Biochemist: The target is the archaeal replication protein RepA: MPRRMTAKVVRLNEIHTATRVAVIGAIIHKDDDKITIDDGTGPVDVMLSQDVPYEVKDVVRVIGRAYGSTIEAEIVQDANGINTDLYKRALGIIQTYHEY

The starting minibinder is: SIKEVKRRFRRFLRKEKSKMKEILEENGFSDFPEDEFNEDSEEDLLELIIMAVAASNKEEDLKQAKDYLKALEEIEEEMKREKEQ

Predicted starting complex, target first:
Amino acid sequence: MPRRMTAKVVRLNEIHTATRVAVIGAIIHKDDDKITIDDGTGPVDVMLSQDVPYEVKDVVRVIGRAYGSTIEAEIVQDANGINTDLYKRALGIIQTYHEY
Amino acid sequence: SIKEVKRRFRRFLRKEKSKMKEILEENGFSDFPEDEFNEDSEEDLLELIIMAVAASNKEEDLKQAKDYLKALEEIEEEMKREKEQ
Repeated sequence: MPRRMTAKVVRLNEIHTATRVAVIGAIIHKDDDKITIDDGTGPVDVMLSQDVPYEVKDVVRVIGRAYGSTIEAEIVQDANGINTDLYKRALGIIQTYHEY
Repeated sequence: SIKEVKRRFRRFLRKEKSKMKEILEENGFSDFPEDEFNEDSEEDLLELIIMAVAASNKEEDLKQAKDYLKALEEIEEEMKREKEQ
């Protein structure tokens, strides 16, 4: 099998900066074949190959391939236990780390 | 120098990798890629520490999460100081 590409941890408005991304956001809309998530910088559509057991208002972590302003989901998991303030704070530091 | 600060931080992340993975697994985030983890993959290590900070809900992990957050804040401060020279 080919080596899996590493997912870049990004805000939703930054998914265009990588081929494979890791994001966290709240579901604001759900259809049969997609969910729409927002982290304060979105929204972003996440295309699903199978239904997920999550609903609007749930917070999810998504790993997938970015295509323009959409994500093709590979993994969708429950992230309601995430401290979003700490997540944003840590991610902000990592952005500074990359800039220097 | 910035290069030395980052090199020291990467060494720290590699040292803490196993503990951070354990914390994530205990808190429901065990879907990280297989152990074919590329040791040159700074992005994997950076995601790991972000999640270790934000995903820790168990009492025994909260202290460690605070220490990791402090380490992040210290590296940011060191880099800013180096840039100001």

Structural biologist: All structures and binding effects here are inferred by computation, not observed.

Biochemist: What do the binder mutations D31->E and A65->G do?

Structural biologist: The variant ranks about level with the start, which remains the parent sequence. Either acid only grazes target Q77, and position 65, in binder helix 4, makes no lasting contact.

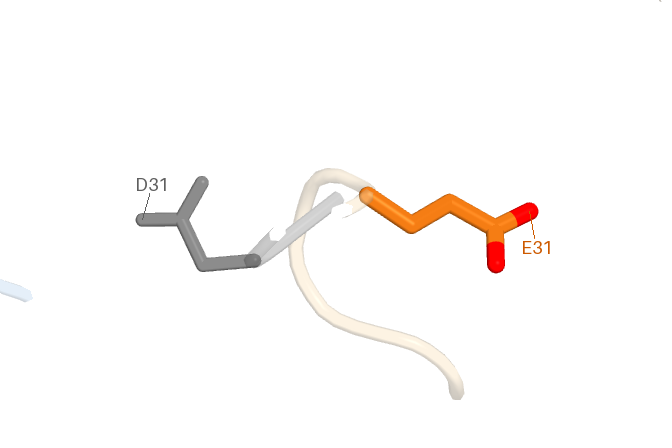
D31->E with the old binder superimposed; close-ups show old side chains gray, new ones orange and any nearby target residues blue. These views use one predicted model apiece and draw its polar contacts as dashes; only those that persist from model to model count as bonds in the text.

Biochemist: How about E43->D with M51->L?

Structural biologist: Predicted affinity rises, and this becomes the parent sequence. Both sit in binder helix 3. The shorter acid still lies against target T6 and K8 but loses its hydrogen bond to H98. Leucine keeps target Y87 while giving up I24 and I82. These contacts don't explain the gain.

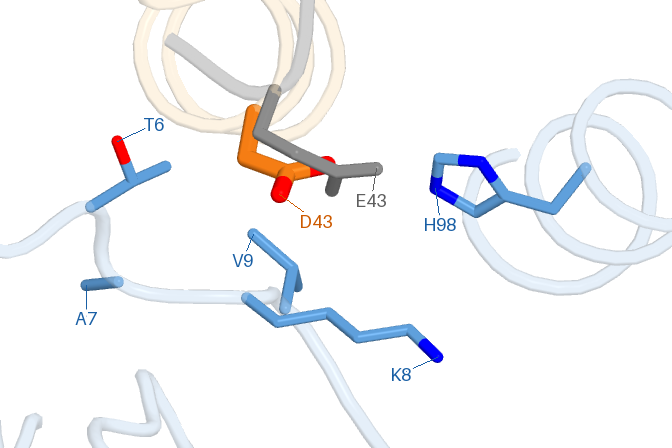
E43->D near target T6, K8 and H98.

Biochemist: And D43->V with E76->Y?

Structural biologist: That is a predicted loss. Valine still touches target T6 and K8, but offers the lysine no opposite charge. In binder helix 4, tyrosine trades target I93 for T96. Either mutation could be responsible.

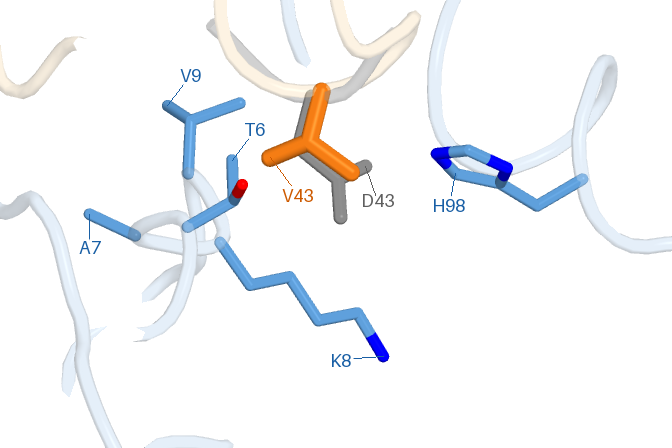
D43->V near target T6 and K8.

Biochemist: What happens with D44->Q and E73->K?

Structural biologist: Predicted affinity hardly moves, so the parent sequence stays. Position 44 loses only glancing contacts. At 73, a salt bridge to target R89 gives way to neighboring positive charges, which suggests the bridge is dispensable.

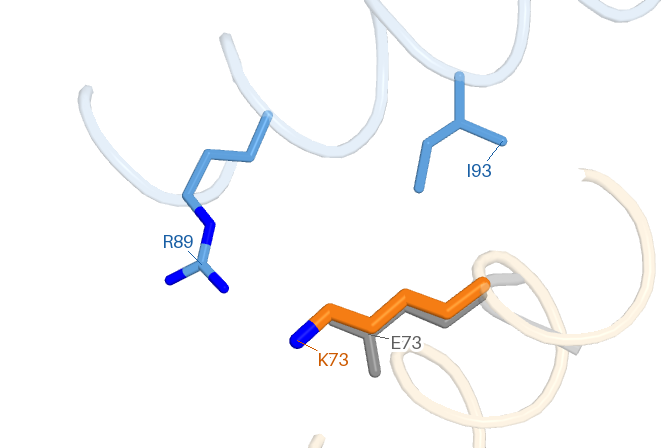
E73->K near target R89 and I93.

Biochemist: What about E42->L, D44->N, L51->D and M79->R?

Structural biologist: The variant ranks far lower, and no reliable binding arrangement emerges. In the parent sequence, E42 hydrogen-bonds to target Y97, D44 skims the surface, L51 rests on target Y87, and M79 meets target T96, Y97 and Y100. Placing charges at hydrophobic contacts may be costly, but no mutation is isolated.

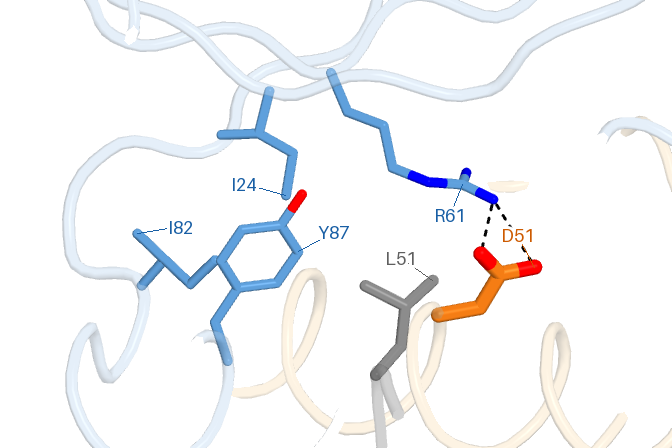
L51->D near target I24, R61, I82 and Y87.

Biochemist: How do E47->G and E73->A fare?

Structural biologist: They bring a large predicted loss. Binder E47 lay against target V9 and paired with R61; glycine does little for either and can destabilize a helix. Alanine removes the bridge to target R89, but since lysine was tolerated there, position 47 is the likelier cause.

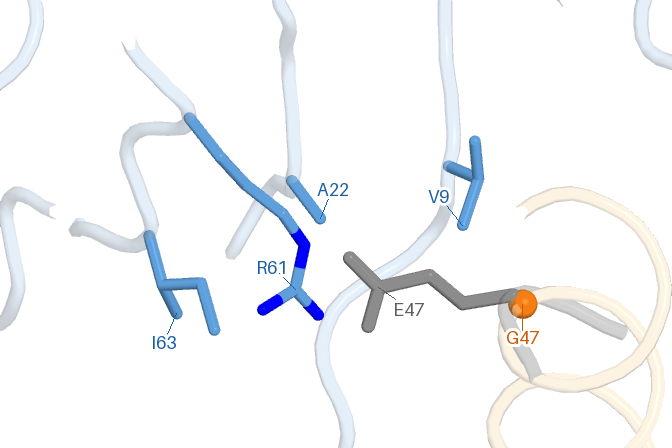
E47->G near target V9 and R61.

Biochemist: Take F32->W, D43->S, I50->W and V53->W.

Structural biologist: The calculation strongly disfavors them. Binder I50 nestled among target V9, Y87, A90, L91 and I94; tryptophan keeps A90 and I94 and reaches L86, but loses the rest, perhaps through sheer bulk. Binder W32 still meets target R61, while S43 and W53 hold no stable contact. The blame can't be divided.

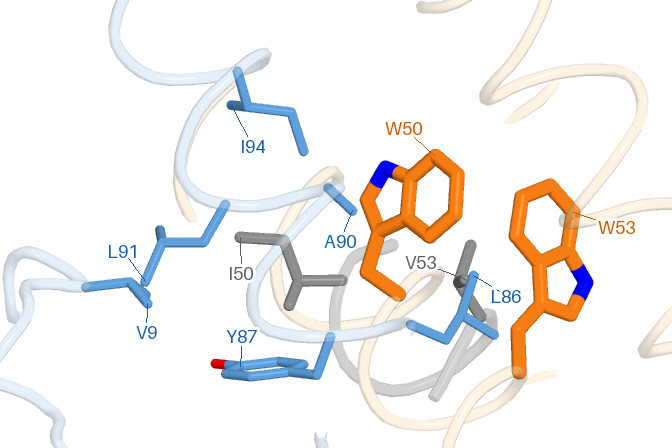
I50->W and V53->W near target L86, Y87, A90 and I94.

Biochemist: What of P33->R, A54->M, A55->W and N57->T?

Structural biologist: Predicted affinity falls sharply, and the binder shifts. Methionine keeps the backbone hydrogen bond to target N83 but swaps L86 for I24, while tryptophan reaches target A79 and I82. Position 33 loses target R4, and 57 still just brushes G81. Added bulk at the end of binder helix 3 may displace it.

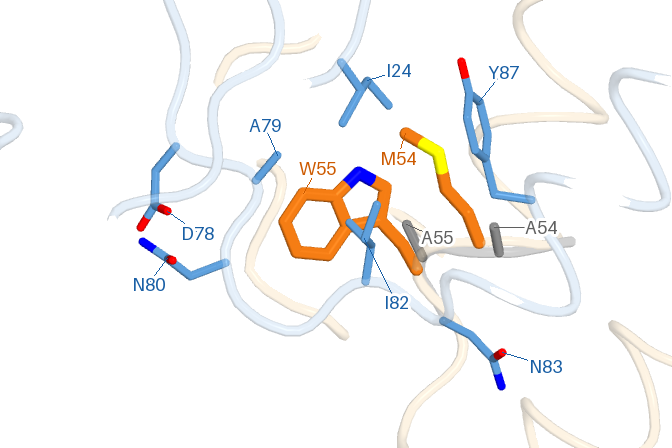
A54->M and A55->W near target I24, A79, I82 and Y87.

Biochemist: And N38->S with D43->T?

Structural biologist: This variant ranks lower. Loop position 38 has no lasting target contact either way. Threonine keeps target T6 but loses K8, consistent with that lysine preferring an acidic neighbor.

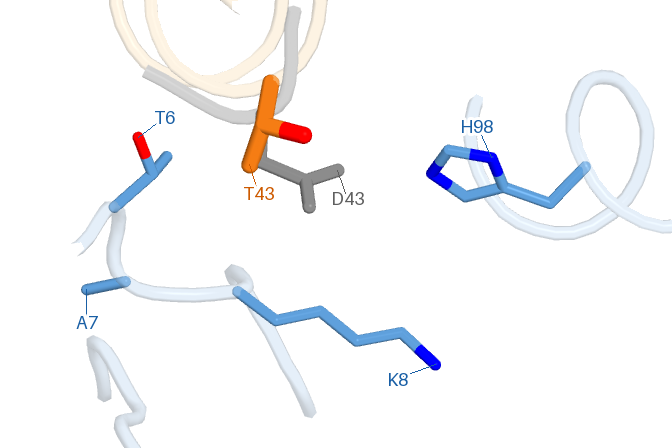
D43->T near target T6 and K8.

Biochemist: What comes of K6->R, R10->K, E47->N and K83->Q?

Structural biologist: The result is a predicted loss. Asparagine retains target V9 but not the salt bridge to R61, a plausible cost. In binder helix 1, arginine keeps the hydrogen bond to target Y100's backbone but loses that to Y97's, and position 10 loses a faint contact. Binder Q83 still touches target Y100.

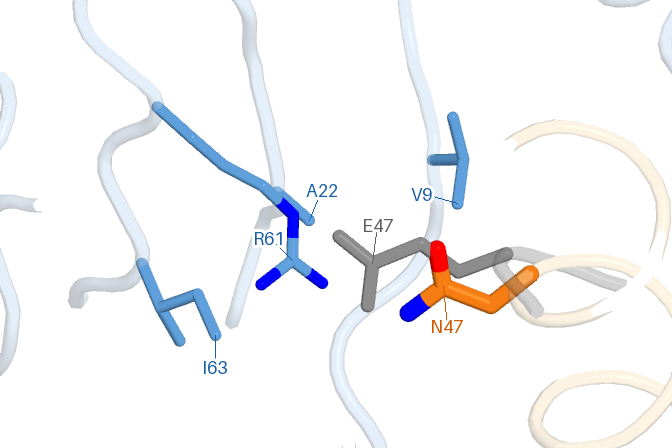
E47->N near target V9 and R61.

Biochemist: How about A54->M with K83->V?

Structural biologist: Predicted affinity drops steeply. Valine preserves the contact with target Y100. Methionine again reaches target I24 instead of L86, and binder I50 loses target A90. Both M54 variants fare badly, suggesting there is little room here, though neither isolates it.

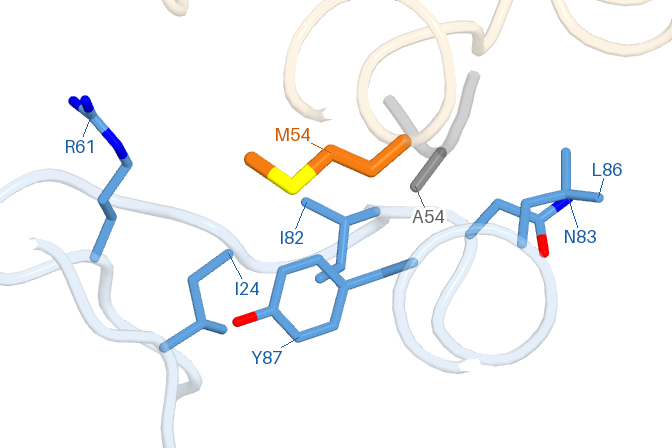
A54->M near target I24, I82, L86 and Y87.

Biochemist: What do D31->Y and F32->L do?

Structural biologist: The ranking is essentially unchanged, and the parent sequence stands. In binder helix 2, leucine largely gives up phenylalanine's contact with target R61. Tyrosine moves in from target I75 to lie against R61, adding a backbone hydrogen bond, so one ring may substitute for the other.

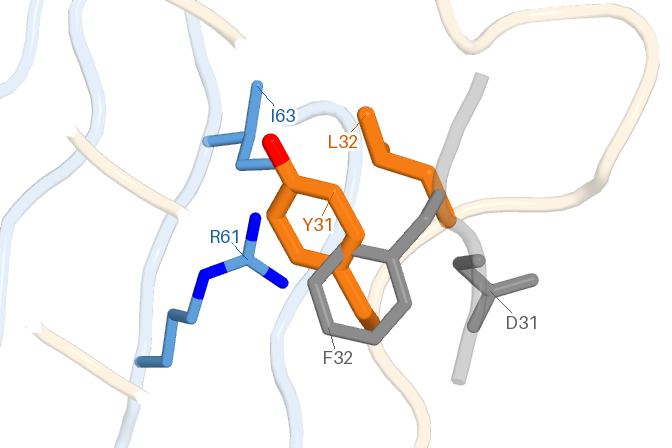
D31->Y and F32->L near target R61 and I63, with the old binder superimposed.

Biochemist: And P33->A with E76->K?

Structural biologist: The calculation favors the pair, making it the parent sequence. Lysine touches target I93 as glutamate did. Alanine loses target R4, but nearby, binder F29 trades target R61 for N80 and G81, and binder D31 gains a backbone hydrogen bond to target Q77. Removing the rigid proline may let this segment settle.

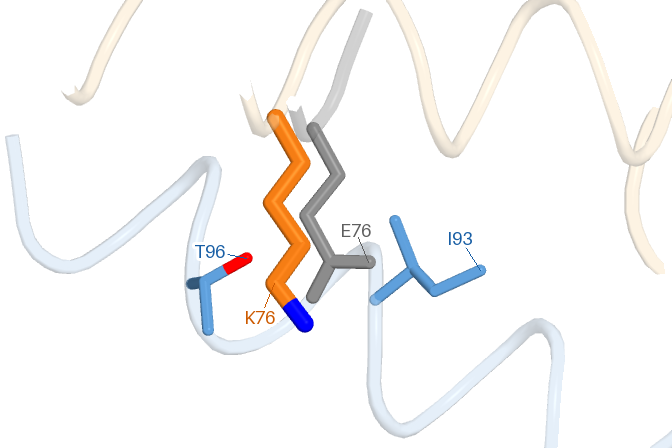
E76->K near target I93 and T96.

Biochemist: What about D43->E with A54->H?

Structural biologist: That gives a large predicted loss, with no trustworthy placement of the binder. D43 had touched target K8, and A54 sat against target I82 and Y87. The starting design accommodated glutamate at 43, so suspicion falls on histidine, which is bulky and polar for that snug site.

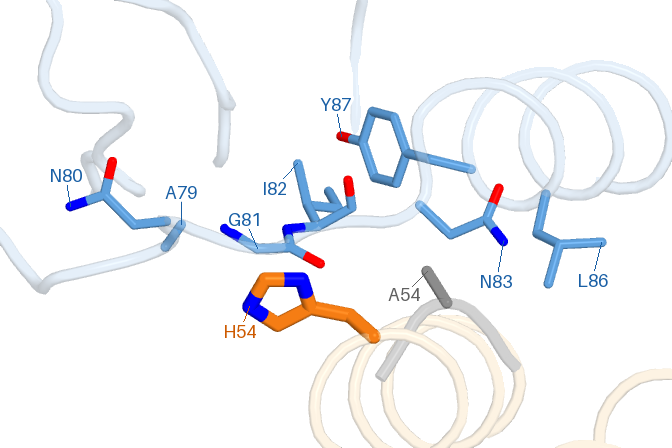
A54->H near target I82, N83 and Y87.

Biochemist: How do D31->E, S56->A, K76->E and M79->L fare?

Structural biologist: They yield a predicted gain and become the parent sequence. Binder E31 keeps the backbone hydrogen bond to target Q77 and now also rests against it. Restored E76 retains target I93 and hydrogen-bonds to T96. Leucine meets target Y97 and Y100 as methionine did, and loop position 56 stays uninvolved. No single mutation can take the credit.

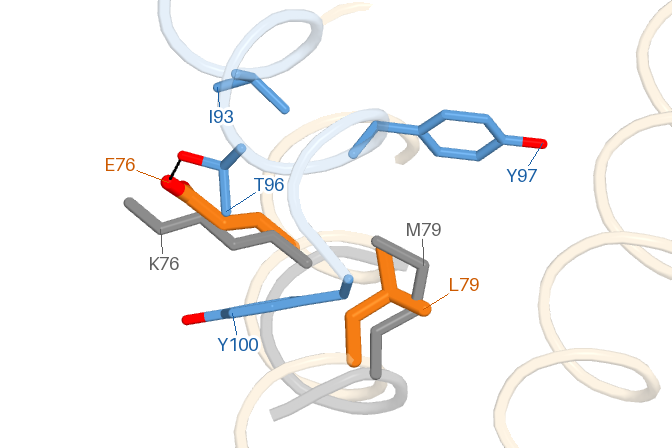
M79->L and K76->E near target I93, T96, Y97 and Y100.

Biochemist: What happens with F32->D and E76->H?

Structural biologist: The variant ranks lower. Binder F32 had spread across target R61, Q77, D78, A79 and I82, and the small, charged aspartate holds none of them. Histidine still touches target T96 but loses the hydrogen bond and I93. Both mutations could contribute.

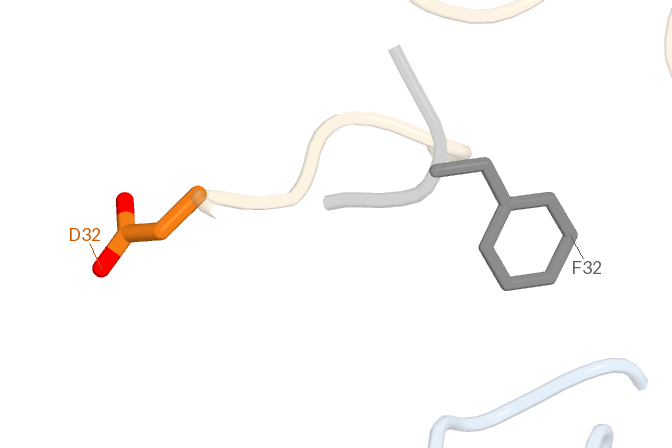
F32->D with the old binder superimposed.

Biochemist: And D35->N with E76->R?

Structural biologist: Predicted affinity is about the same, so the parent sequence is kept. Asparagine drops a binder loop's salt bridge to target R61. Arginine lies along target I93 and T96 without the hydrogen bond. Neither polar link seems essential.

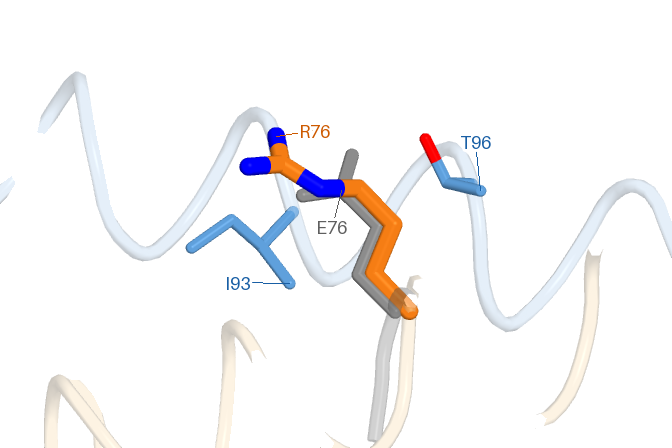
E76->R near target I93 and T96.

Biochemist: Which design ranks highest overall?

Structural biologist: The one carrying D31->E, P33->A, E43->D, M51->L, S56->A and M79->L. It has a confidently modelled interface and a large predicted gain over the start: SIKEVKRRFRRFLRKEKSKMKEILEENGFSEFAEDEFNEDSEDDLLELIILAVAAANKEEDLKQAKDYLKALEEIEEELKREKEQ

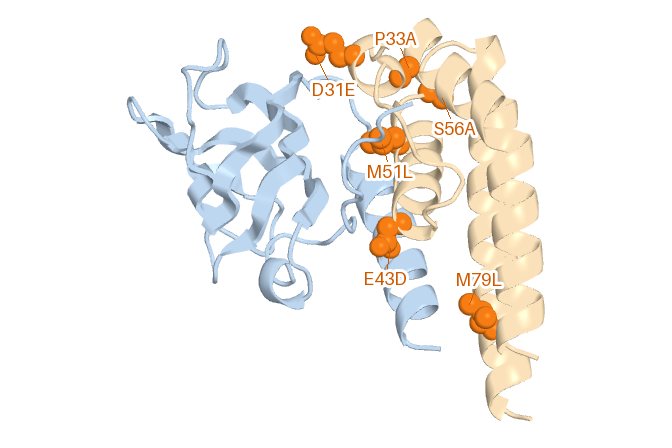
The final complex, target pale blue and binder pale orange, with side chains that differ from the start as orange spheres.

Biochemist: What does this target want from a binder?

Structural biologist: The predictions favor moderately sized hydrophobic side chains at binder positions 46, 50, 51, 72 and 79, against the target helix running from Y87 to Y97. Small alanine suits position 54, beside target I82 and Y87, and the binder's phenylalanines at 29 and 32 cover the patch around target A79 and I82.

At the edges, they favor binder E47 paired with target R61 and D43 beside target K8, and the best design keeps hydrogen bonds from binder K6 and E42 to target Y97. Position 76 accepts long, flexible side chains of either charge that reach target I93.

Variants rank lower when they put bulk at 50 or 54, charge at 32, 51 or 79, rings at 76, or neutral residues at 43 or 47. Those mutations all came with others, so each warning is an inference.